# Shaping an antibody Fv against a DUF493 domain-containing protein

The target, a DUF493 domain-containing protein from a Planctomycetota bacterium: MPALVEPLDGRPDIEYPCRWRYRVIGRDGLTLRAVVATLLGDREYTVADGNTSRSGKYRSIDLNVLVPDEDTRLSIFYQLSWHEDVAFVL

The starting Fv: VH: EVQLVESGGGLVQPGGSLRLSCAASGFKSTKYILHWVRQAPGKGLEWVASIRISMVTTYYADSVKGRFTISADTSKNTAYLQMNSLRAEDTAVYYCARGPPKAIPGALAYWGQGTLVTVSS VL: DIQMTQSPSSLSASVGDRVTITCRASQSTSFFAAWYQQKPGKAPKLLIYSFLRLQSGVPSRFSGSRSGTDFTLTISSLQPEDFATYYCQQPEKGILTFGQGTKVEIK

Predicted complex (target, then binder):
């Protein structure tokens, strides 16, 4: 799995296109899937249900996206991260 | 008509506390991200804190962590900034702001008029 | 943390001049730069979002562009109402970062 943009020992060389995983965390899995579908449109991706938090307050989905370059990878990260129905993106 | 109105500013001594309010009206959705941005006299804009209303997820600038708490009461369409352990460098006009109806990273389309907080002995 | 270095810090210009303001980010956050105009005693006003898109009601003499981590605001023909302070801004992971501002003054 490709590392996030802050690797421990330096910047990895990421070869594009590649598949990138985002863990999207929010209150409701169906809402998260709708957010992803609207954002990604016809882009190639898969979505799987993730965990429920220990408190039961949060749900996650695991999003795998074929990204062509760094700008697209970061754009998806920021658009998800700043969505009102998304708590965190990992 | 969409409107944000800040209140609660005033004069306070160093070490004191103050609570700011940001009342929203004219918005159709209760789901939003609200931000506090401050501006010291003659200085630039500084982001302070944000809250995702529906997620109750909060973020703070390093300069205010541990001293300020952002919160919201959705039944009143109002967000709050509780400011404790105030310092002279917290003197600023405090604006509340929020993004457009569509989530656009970082864009602050709506701003209140600002409320002045003065921290002085 | 992303640092935003805005240049110049101030400039003097005449009505009709072409004005360019640059904002350099210390690292990439993709496309999501915004530009704000602020007049004395007023709240900031969003001009441009996503580095090139004009906010509703903003005159077409304002434009934005990007080259790498450099973002540029251009005013093609400065008008009297454009004398103000301009701020760039980018999102970061969980936070917002503003540039220090550029004051555009009458020459």
């Amino acid at each position: 799995m490709p590392a996030l943009v802050e690797p421990l020992d330096g910047r990895p060389d990421i070869e594009y296109p590649c598949r990138w995983r985002y863990r999207v965390i929010g209150r409701d899995g169906l809402t998260l899937r709708a957010v992803v579908a609207t954002l990604l449109g016809d882009r190639e991706y898969t979505v799987a249900d993730g965990n429920t938090s220990r408190s039961g307050k949060y749900r996650s989905i695991d999003l795998n996206v074929l990204v062509p370059d760094e700008d697209t990878r970061l754009s998806i990260f920021y658009q998800l991260s700043w969505h009102e129905d998304v708590a965190f993106v990992l | 008509e969409v409107q944000l109105v800040e209140s609660g500013g005033g004069l306070v001594q160093p070490g004191g506390s103050l609570r700011l309010s940001c009342a929203a009206s004219g918005f159709k959705s209760t789901k939003y991200i609200l931000h506090w941005v401050r501006q010291a006299p003659g200085k630039g804009l500084e982001w302070v804190a944000s809250i995702r209303i529906s997620m109750v997820t909060t973020y703070y600038a390093d300069s205010v962590k541990g001293r300020f708490t952002i919160s919201a009461d959705t039944s009143k369409n109002t967000a709050y900034l509780q400011m404790n352990s105030l310092r002279a460098e917290d003197t600023a006009v405090y604006y509340c702001a929020r993004g457009p109806p569509k989530a656009i990273p970082g864009a602050l389309a709506y701003w209140g008029q600002g409320t002045l907080v003065t921290v002085s002995s | 943390d992303i640092q935003m270095t805005q240049s110049p810090s101030s400039l003097s210009a005449s009505v009709g001049d072409r004005v360019t303001i640059t904002c350099r980010a210390s690292q990439s956050t993709s496309f999501f730069a915004a530009w704000y105009q602020q007049k004395p005693g007023k709240a900031p006003k969003l001009l441009i979002y996503s580095f090139l898109r004009l906010q509703s009601g903003v005159p077409s003499r304002f434009s934005g562009s990007r080259s790498g981590t450099d973002f540029t605001l251009t005013i093609s023909s400065l008008q009297p109402e454009d004398f103000a302070t301009y701020y760039c801004q980018q999102p970061e992971k969980g936070i917002l970062t503003f540039g220090q501002g550029t004051k555009v003054e009458i020459k």

The site combines a helix, roughly E70 to W82, with the following loop and strand and nearby G26, R27 and Y58. VL CDR1 lies along the helix, both chains surround W82, and VH CDR2 reaches the backbone around V86 and A87.

Antibody residues carry a VH or VL prefix and are numbered sequentially along each chain; unprefixed residues are the target's. Every structure here, and every gain or loss, is a computed estimate rather than a measurement.

## 1. VH K31N+M55E+V56G

Computed against the starting design, this mutant is negative for binding. It has no reliable pose, so we can only read the old contacts. VH K31 forms a salt bridge with D85, and VH M55 lies against G26, R27 and D85 through A87. Removing a positive charge and adding a negative one near D85 is plausibly unfavorable.

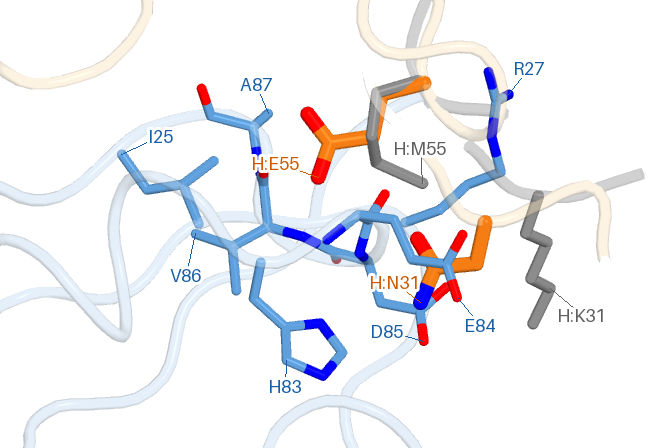
VH M55E and VH K31N laid onto the earlier pose near R27, E84 and D85, with old side chains gray, new ones orange and target residues blue. Here and below, any dashes link polar atoms that lie close in one sampled model; the description keeps to bonds found in a majority of the models.

## 2. VH Y32N + VL F32S

What this pair does, basically, is reduce predicted binding. Again the model cannot place the mutant with confidence. In the starting design VH Y32 only grazes E84, whereas VL F32 covers S75, Y78 and Q79, so I suspect serine leaves too much helix uncovered.

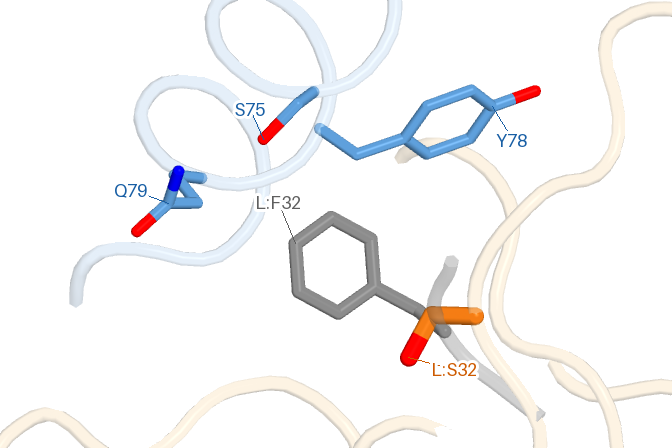
VL F32S laid onto the earlier pose beside S75, Y78 and Q79.

## 3. VH R52K + VL K93Y

In this mutant, predicted recognition of the target improves over the start, and it becomes the current lead. VH K52 keeps the arginine's hydrogen bonds to the S81 and V86 backbone. VL Y93 retains the contact with F77, adds S81 and hydrogen-bonds to the V89 backbone. Tyrosine offers both a packing face and a polar tip, which may explain the gain, though neither mutation is tested alone.

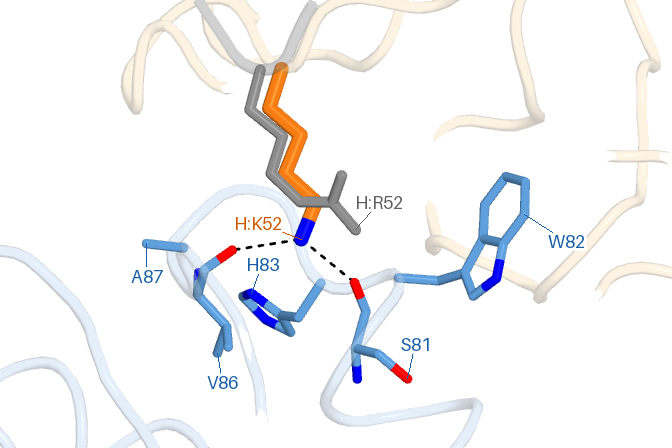
VH R52K with S81, W82, V86 and A87.

## 4. VH S54K + VL F32L

Benchmarked against the current lead, this mutant ranks higher for predicted binding, and both mutations carry forward. VH K54 keeps its backbone hydrogen bond to R27 but loses the serine's bond to E84. VL L32 still covers S75 and Q79, with less hold on Y78. Elsewhere, VH I33 meets E84, VH S50 meets W82 and VH T57 bonds to the A87 backbone. The benefit may come from this resettling, or from positive charge near the acidic loop.

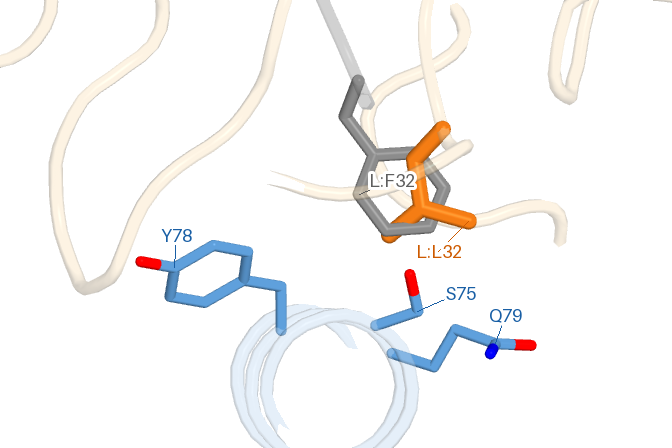
VL F32L with S75, Y78 and Q79.

## 5. VH T30S + VL E92G

This mutant is expected to bind less avidly than the current lead. Neither side chain at VH 30 makes lasting contact. VL G92 preserves the backbone hydrogen bond to W82 but has no side chain to lay against Y78, and VH H35 comes off W82. Lost packing and a more flexible loop are plausible causes.

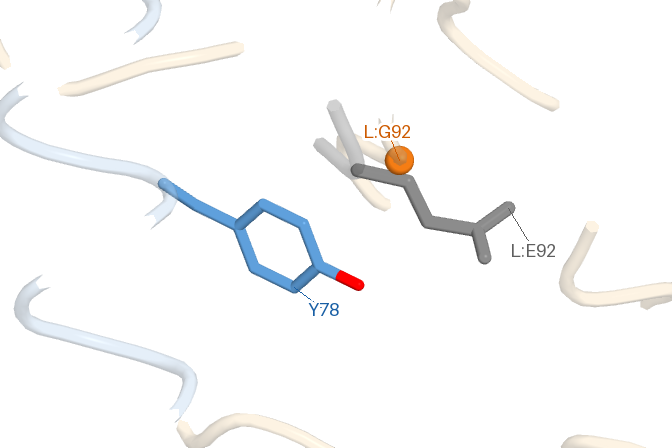
VL E92G beside Y78.

## 6. VH K31P + VL Y93S

Computed against the current lead, this pair is strongly negative for binding. VH P31 gives up a marginal contact with E84 and D85, while VL S93 keeps F77 and Y78 but no longer reaches S81. Hydrogen bonds from VH K52 to H83 and VH T57 to A87 also disappear. Serine may be too short, and proline may distort its loop.

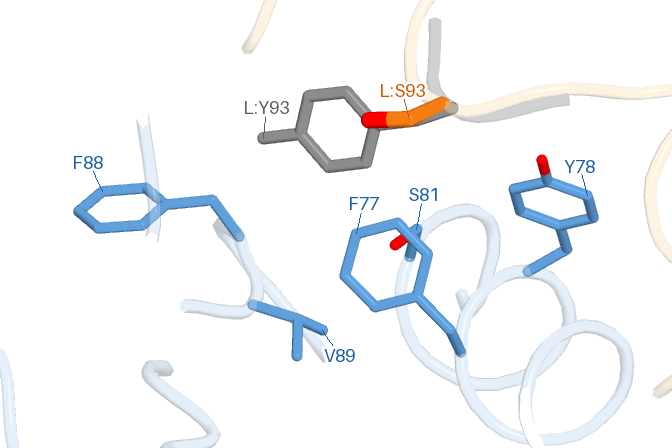
VL Y93S with F77, Y78, S81 and V89.

## 7. VH Y59F + VL I95K

These mutations sharply reduce predicted binding. The local contacts hardly explain it: VH F59 still rests on W82, and VL 95 only brushes that ring before and after. The losses lie elsewhere, at A87, S75 and Y78, suggesting an indirect effect of the missing hydroxyl or the added charge.

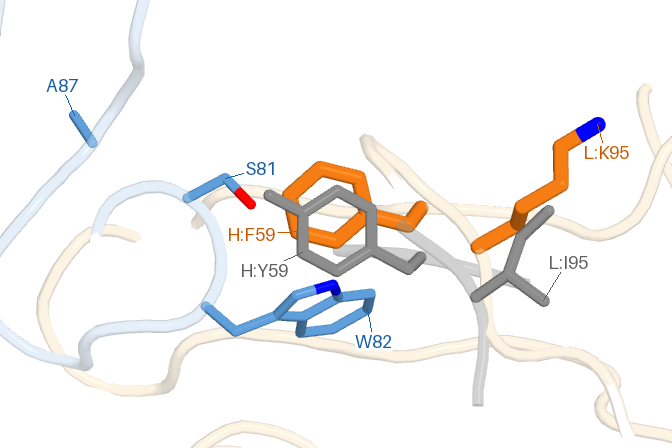
VH Y59F and VL I95K around S81, W82 and A87.

## 8. VL T29D+F31L

Modelled recognition is far poorer here than in the current lead, and no dependable pose emerges. In the lead, VL F31 spreads over D71, T72 and S75, with a backbone hydrogen bond to S75, while VL T29 skims D71, L74 and Y78. Leucine may not replace the flat ring, and aspartate could repel D71.

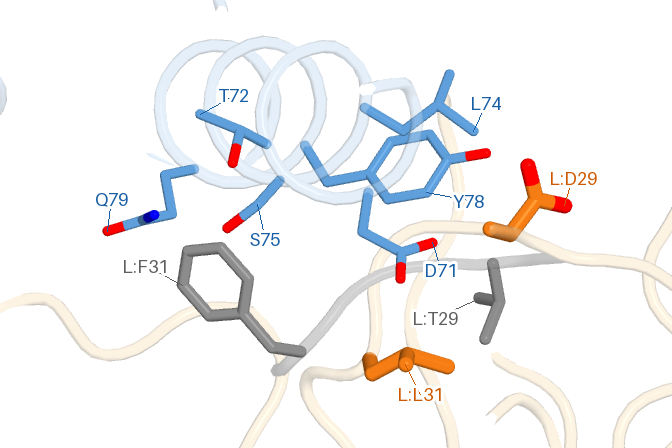
VL F31L and VL T29D laid onto the earlier pose along D71, T72, L74, S75 and Y78.

## 9. VH T57I + VL S30T+I95T

Against the current lead, this mutant ranks far lower for computed binding. VH I57 trades a hydrogen bond to A87 for packing, and VL 95 stays peripheral. VL T30 keeps Y78 but loses L74 and S75, and neighboring VL F31 loses its bond to S75. A branched side chain may fit poorly this close to the helix, although the effects cannot be separated.

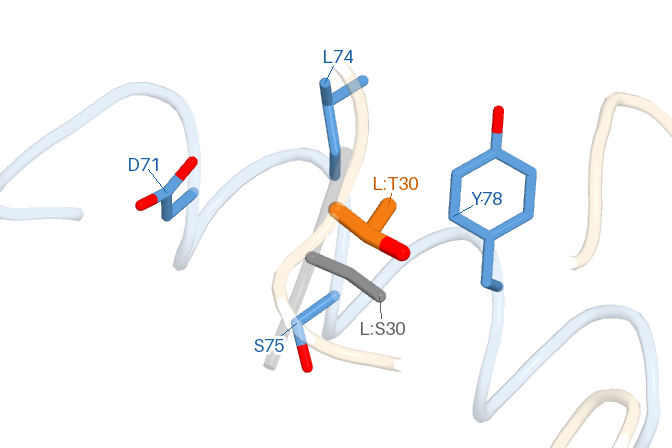
VL S30T with D71, L74, S75 and Y78.

## 10. VH K31S+M55F+T57I

This mutant is predicted to bind more avidly than the current lead, and replaces it. VH F55 keeps the methionine's contacts with R27 and D85 through A87 and extends to G26 and Y58. VH I57 loses the threonine's hydrogen bond but lies against A87 and F88, while VH K52 now bonds to the A87 backbone instead of H83. VH 31 remains marginal.

Broader hydrophobic coverage is the likely gain. VH T57I also appears in mutant 9, a reminder that a losing combination does not condemn each member.

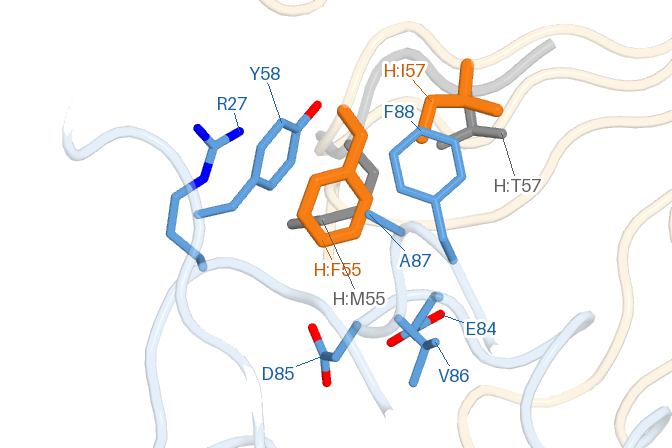
VH M55F and VH T57I with R27, Y58, A87 and F88.

## 11. VH F55L+P105S + VL I95W

The net effect of these mutations is to reduce predicted binding. VH L55 falls short of G26 and Y58, and VH S105 loses the proline's contacts with Q79 and W82. VL W95, despite its bulk, still only grazes W82, so it apparently offers no compensation.

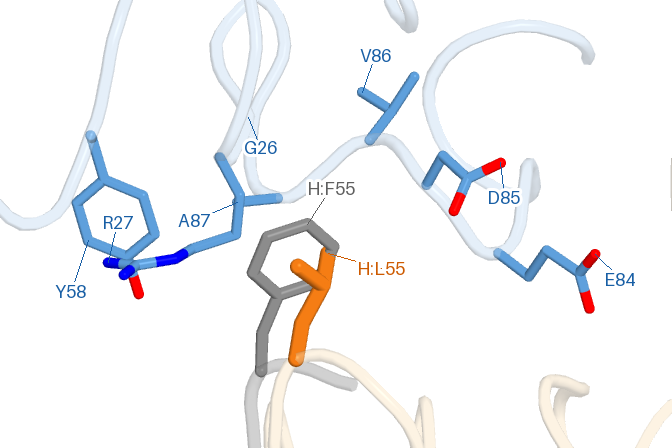
VH F55L with G26, R27, Y58 and A87.

## 12. VH I33V+F55L + VL Y93V

In this mutant, predicted recognition is poorer than in the current lead. VH V33 keeps W82 and E84, but VH L55 again misses G26 and Y58. VL V93 holds F77 and Y78 while losing S81 and V89, including the hydrogen bond. Together with mutants 6 and 11, this suggests that aromatic reach matters at VH 55 and VL 93.

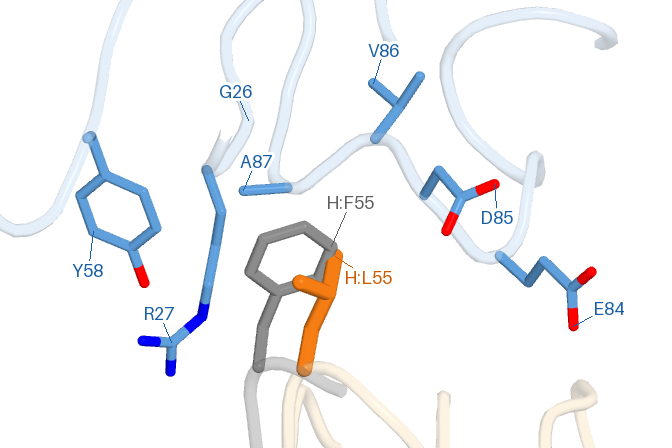
VH F55L beside G26, R27, Y58 and E84 through A87.

## 13. VH I33W + VL S30E+I95L

Benchmarked against the current lead, this mutant ranks far lower for predicted binding, and its pose shifts. VH W33 gains a hydrogen bond to the W82 backbone but leaves E84, and VH S50 and VH Y59 come off W82. VL E30 loses the helix, while VL 95 remains peripheral. Tryptophan may overcrowd the W82 pocket, and glutamate may be unwelcome near E70 and D71.

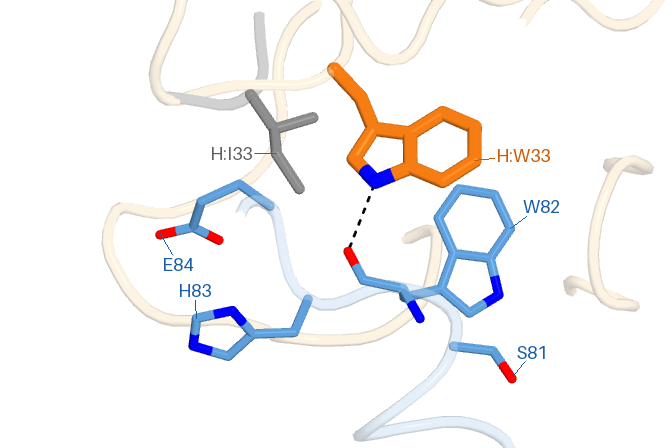
VH I33W with S81, W82, H83 and E84.

## 14. VL S30K+L32F+L96T

This mutant is expected to bind much less avidly than the current lead. VL K30 exchanges L74, S75 and Y78 for a glancing contact with E70. Restoring VL F32 loses Q79, VL T96 lets go of W82, and VL S28 and VL F31 lose their hydrogen bonds. The grip seems to loosen at both ends of the helix.

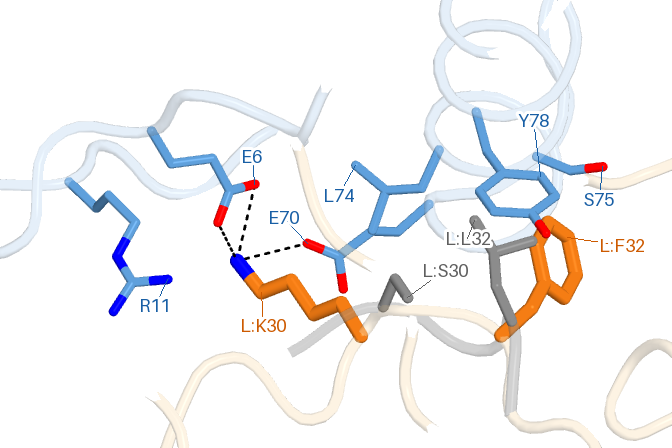
VL S30K and VL L32F near E70, L74, S75 and Y78, with the old binder laid onto the new pose.

## 15. VL S30T+G94N

Computed against the current lead, this pair is negative for binding. VL T30 keeps the serine's contacts this time, so threonine does not necessarily dislodge the loop. VL 94 only brushes W82 either way, but adjacent VL Y93 loses its packing against Y78 and V89. Glycine may permit a backbone shape that seats the tyrosine.

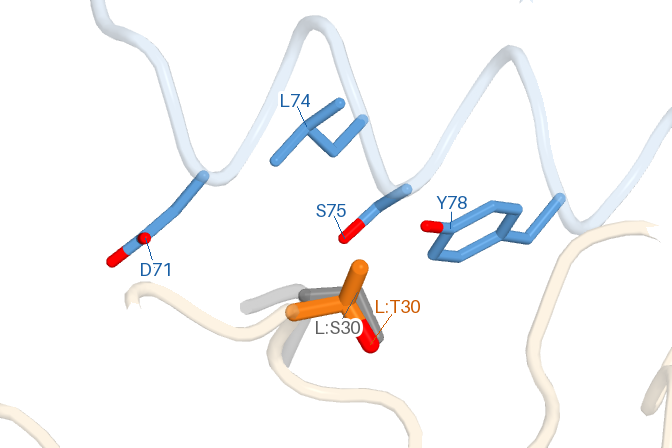
VL S30T beside D71, L74, S75 and Y78.

## What the target wants

The best design is mutant 10, which carries VH K31S+R52K+S54K+M55F+T57I and VL F32L+K93Y and ranks far above the start for predicted binding.

Its sequence: VH: EVQLVESGGGLVQPGGSLRLSCAASGFKSTSYILHWVRQAPGKGLEWVASIKIKFVITYYADSVKGRFTISADTSKNTAYLQMNSLRAEDTAVYYCARGPPKAIPGALAYWGQGTLVTVSS VL: DIQMTQSPSSLSASVGDRVTITCRASQSTSFLAAWYQQKPGKAPKLLIYSFLRLQSGVPSRFSGSRSGTDFTLTISSLQPEDFATYYCQQPEYGILTFGQGTKVEIK

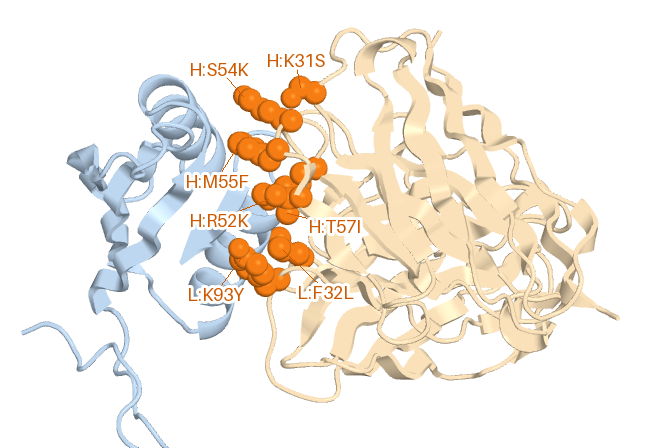
The final complex, with the target pale blue, the binder pale orange and side chains that differ from the start as orange spheres.

Because the mutations come in groups, individual preferences are inferences. The predictions favor a snug, largely hydrophobic enclosure for W82, built from VH I33, VH H35, VH S50, VH Y59, VH P105 and VL L96. Beside it, they favor aromatics with reach: VH F55 extending to G26 and Y58, and VL Y93 bridging the helix and the V89 backbone.

Along the loop and strand, they favor VH K52 donating hydrogen bonds to exposed backbone, VH K54 pairing with D85 and VH I57 covering A87 and F88. Along the helix, they favor small VL S30, aromatic VL F31 and aliphatic VL L32, supported by VL E92 against Y78, VL S28 at E70 and VL R66 at D71.

They argue against adding acids near D71 or D85, enlarging VL 30, crowding or stripping the W82 pocket, and shortening the aromatics at VH 55 and VL 93.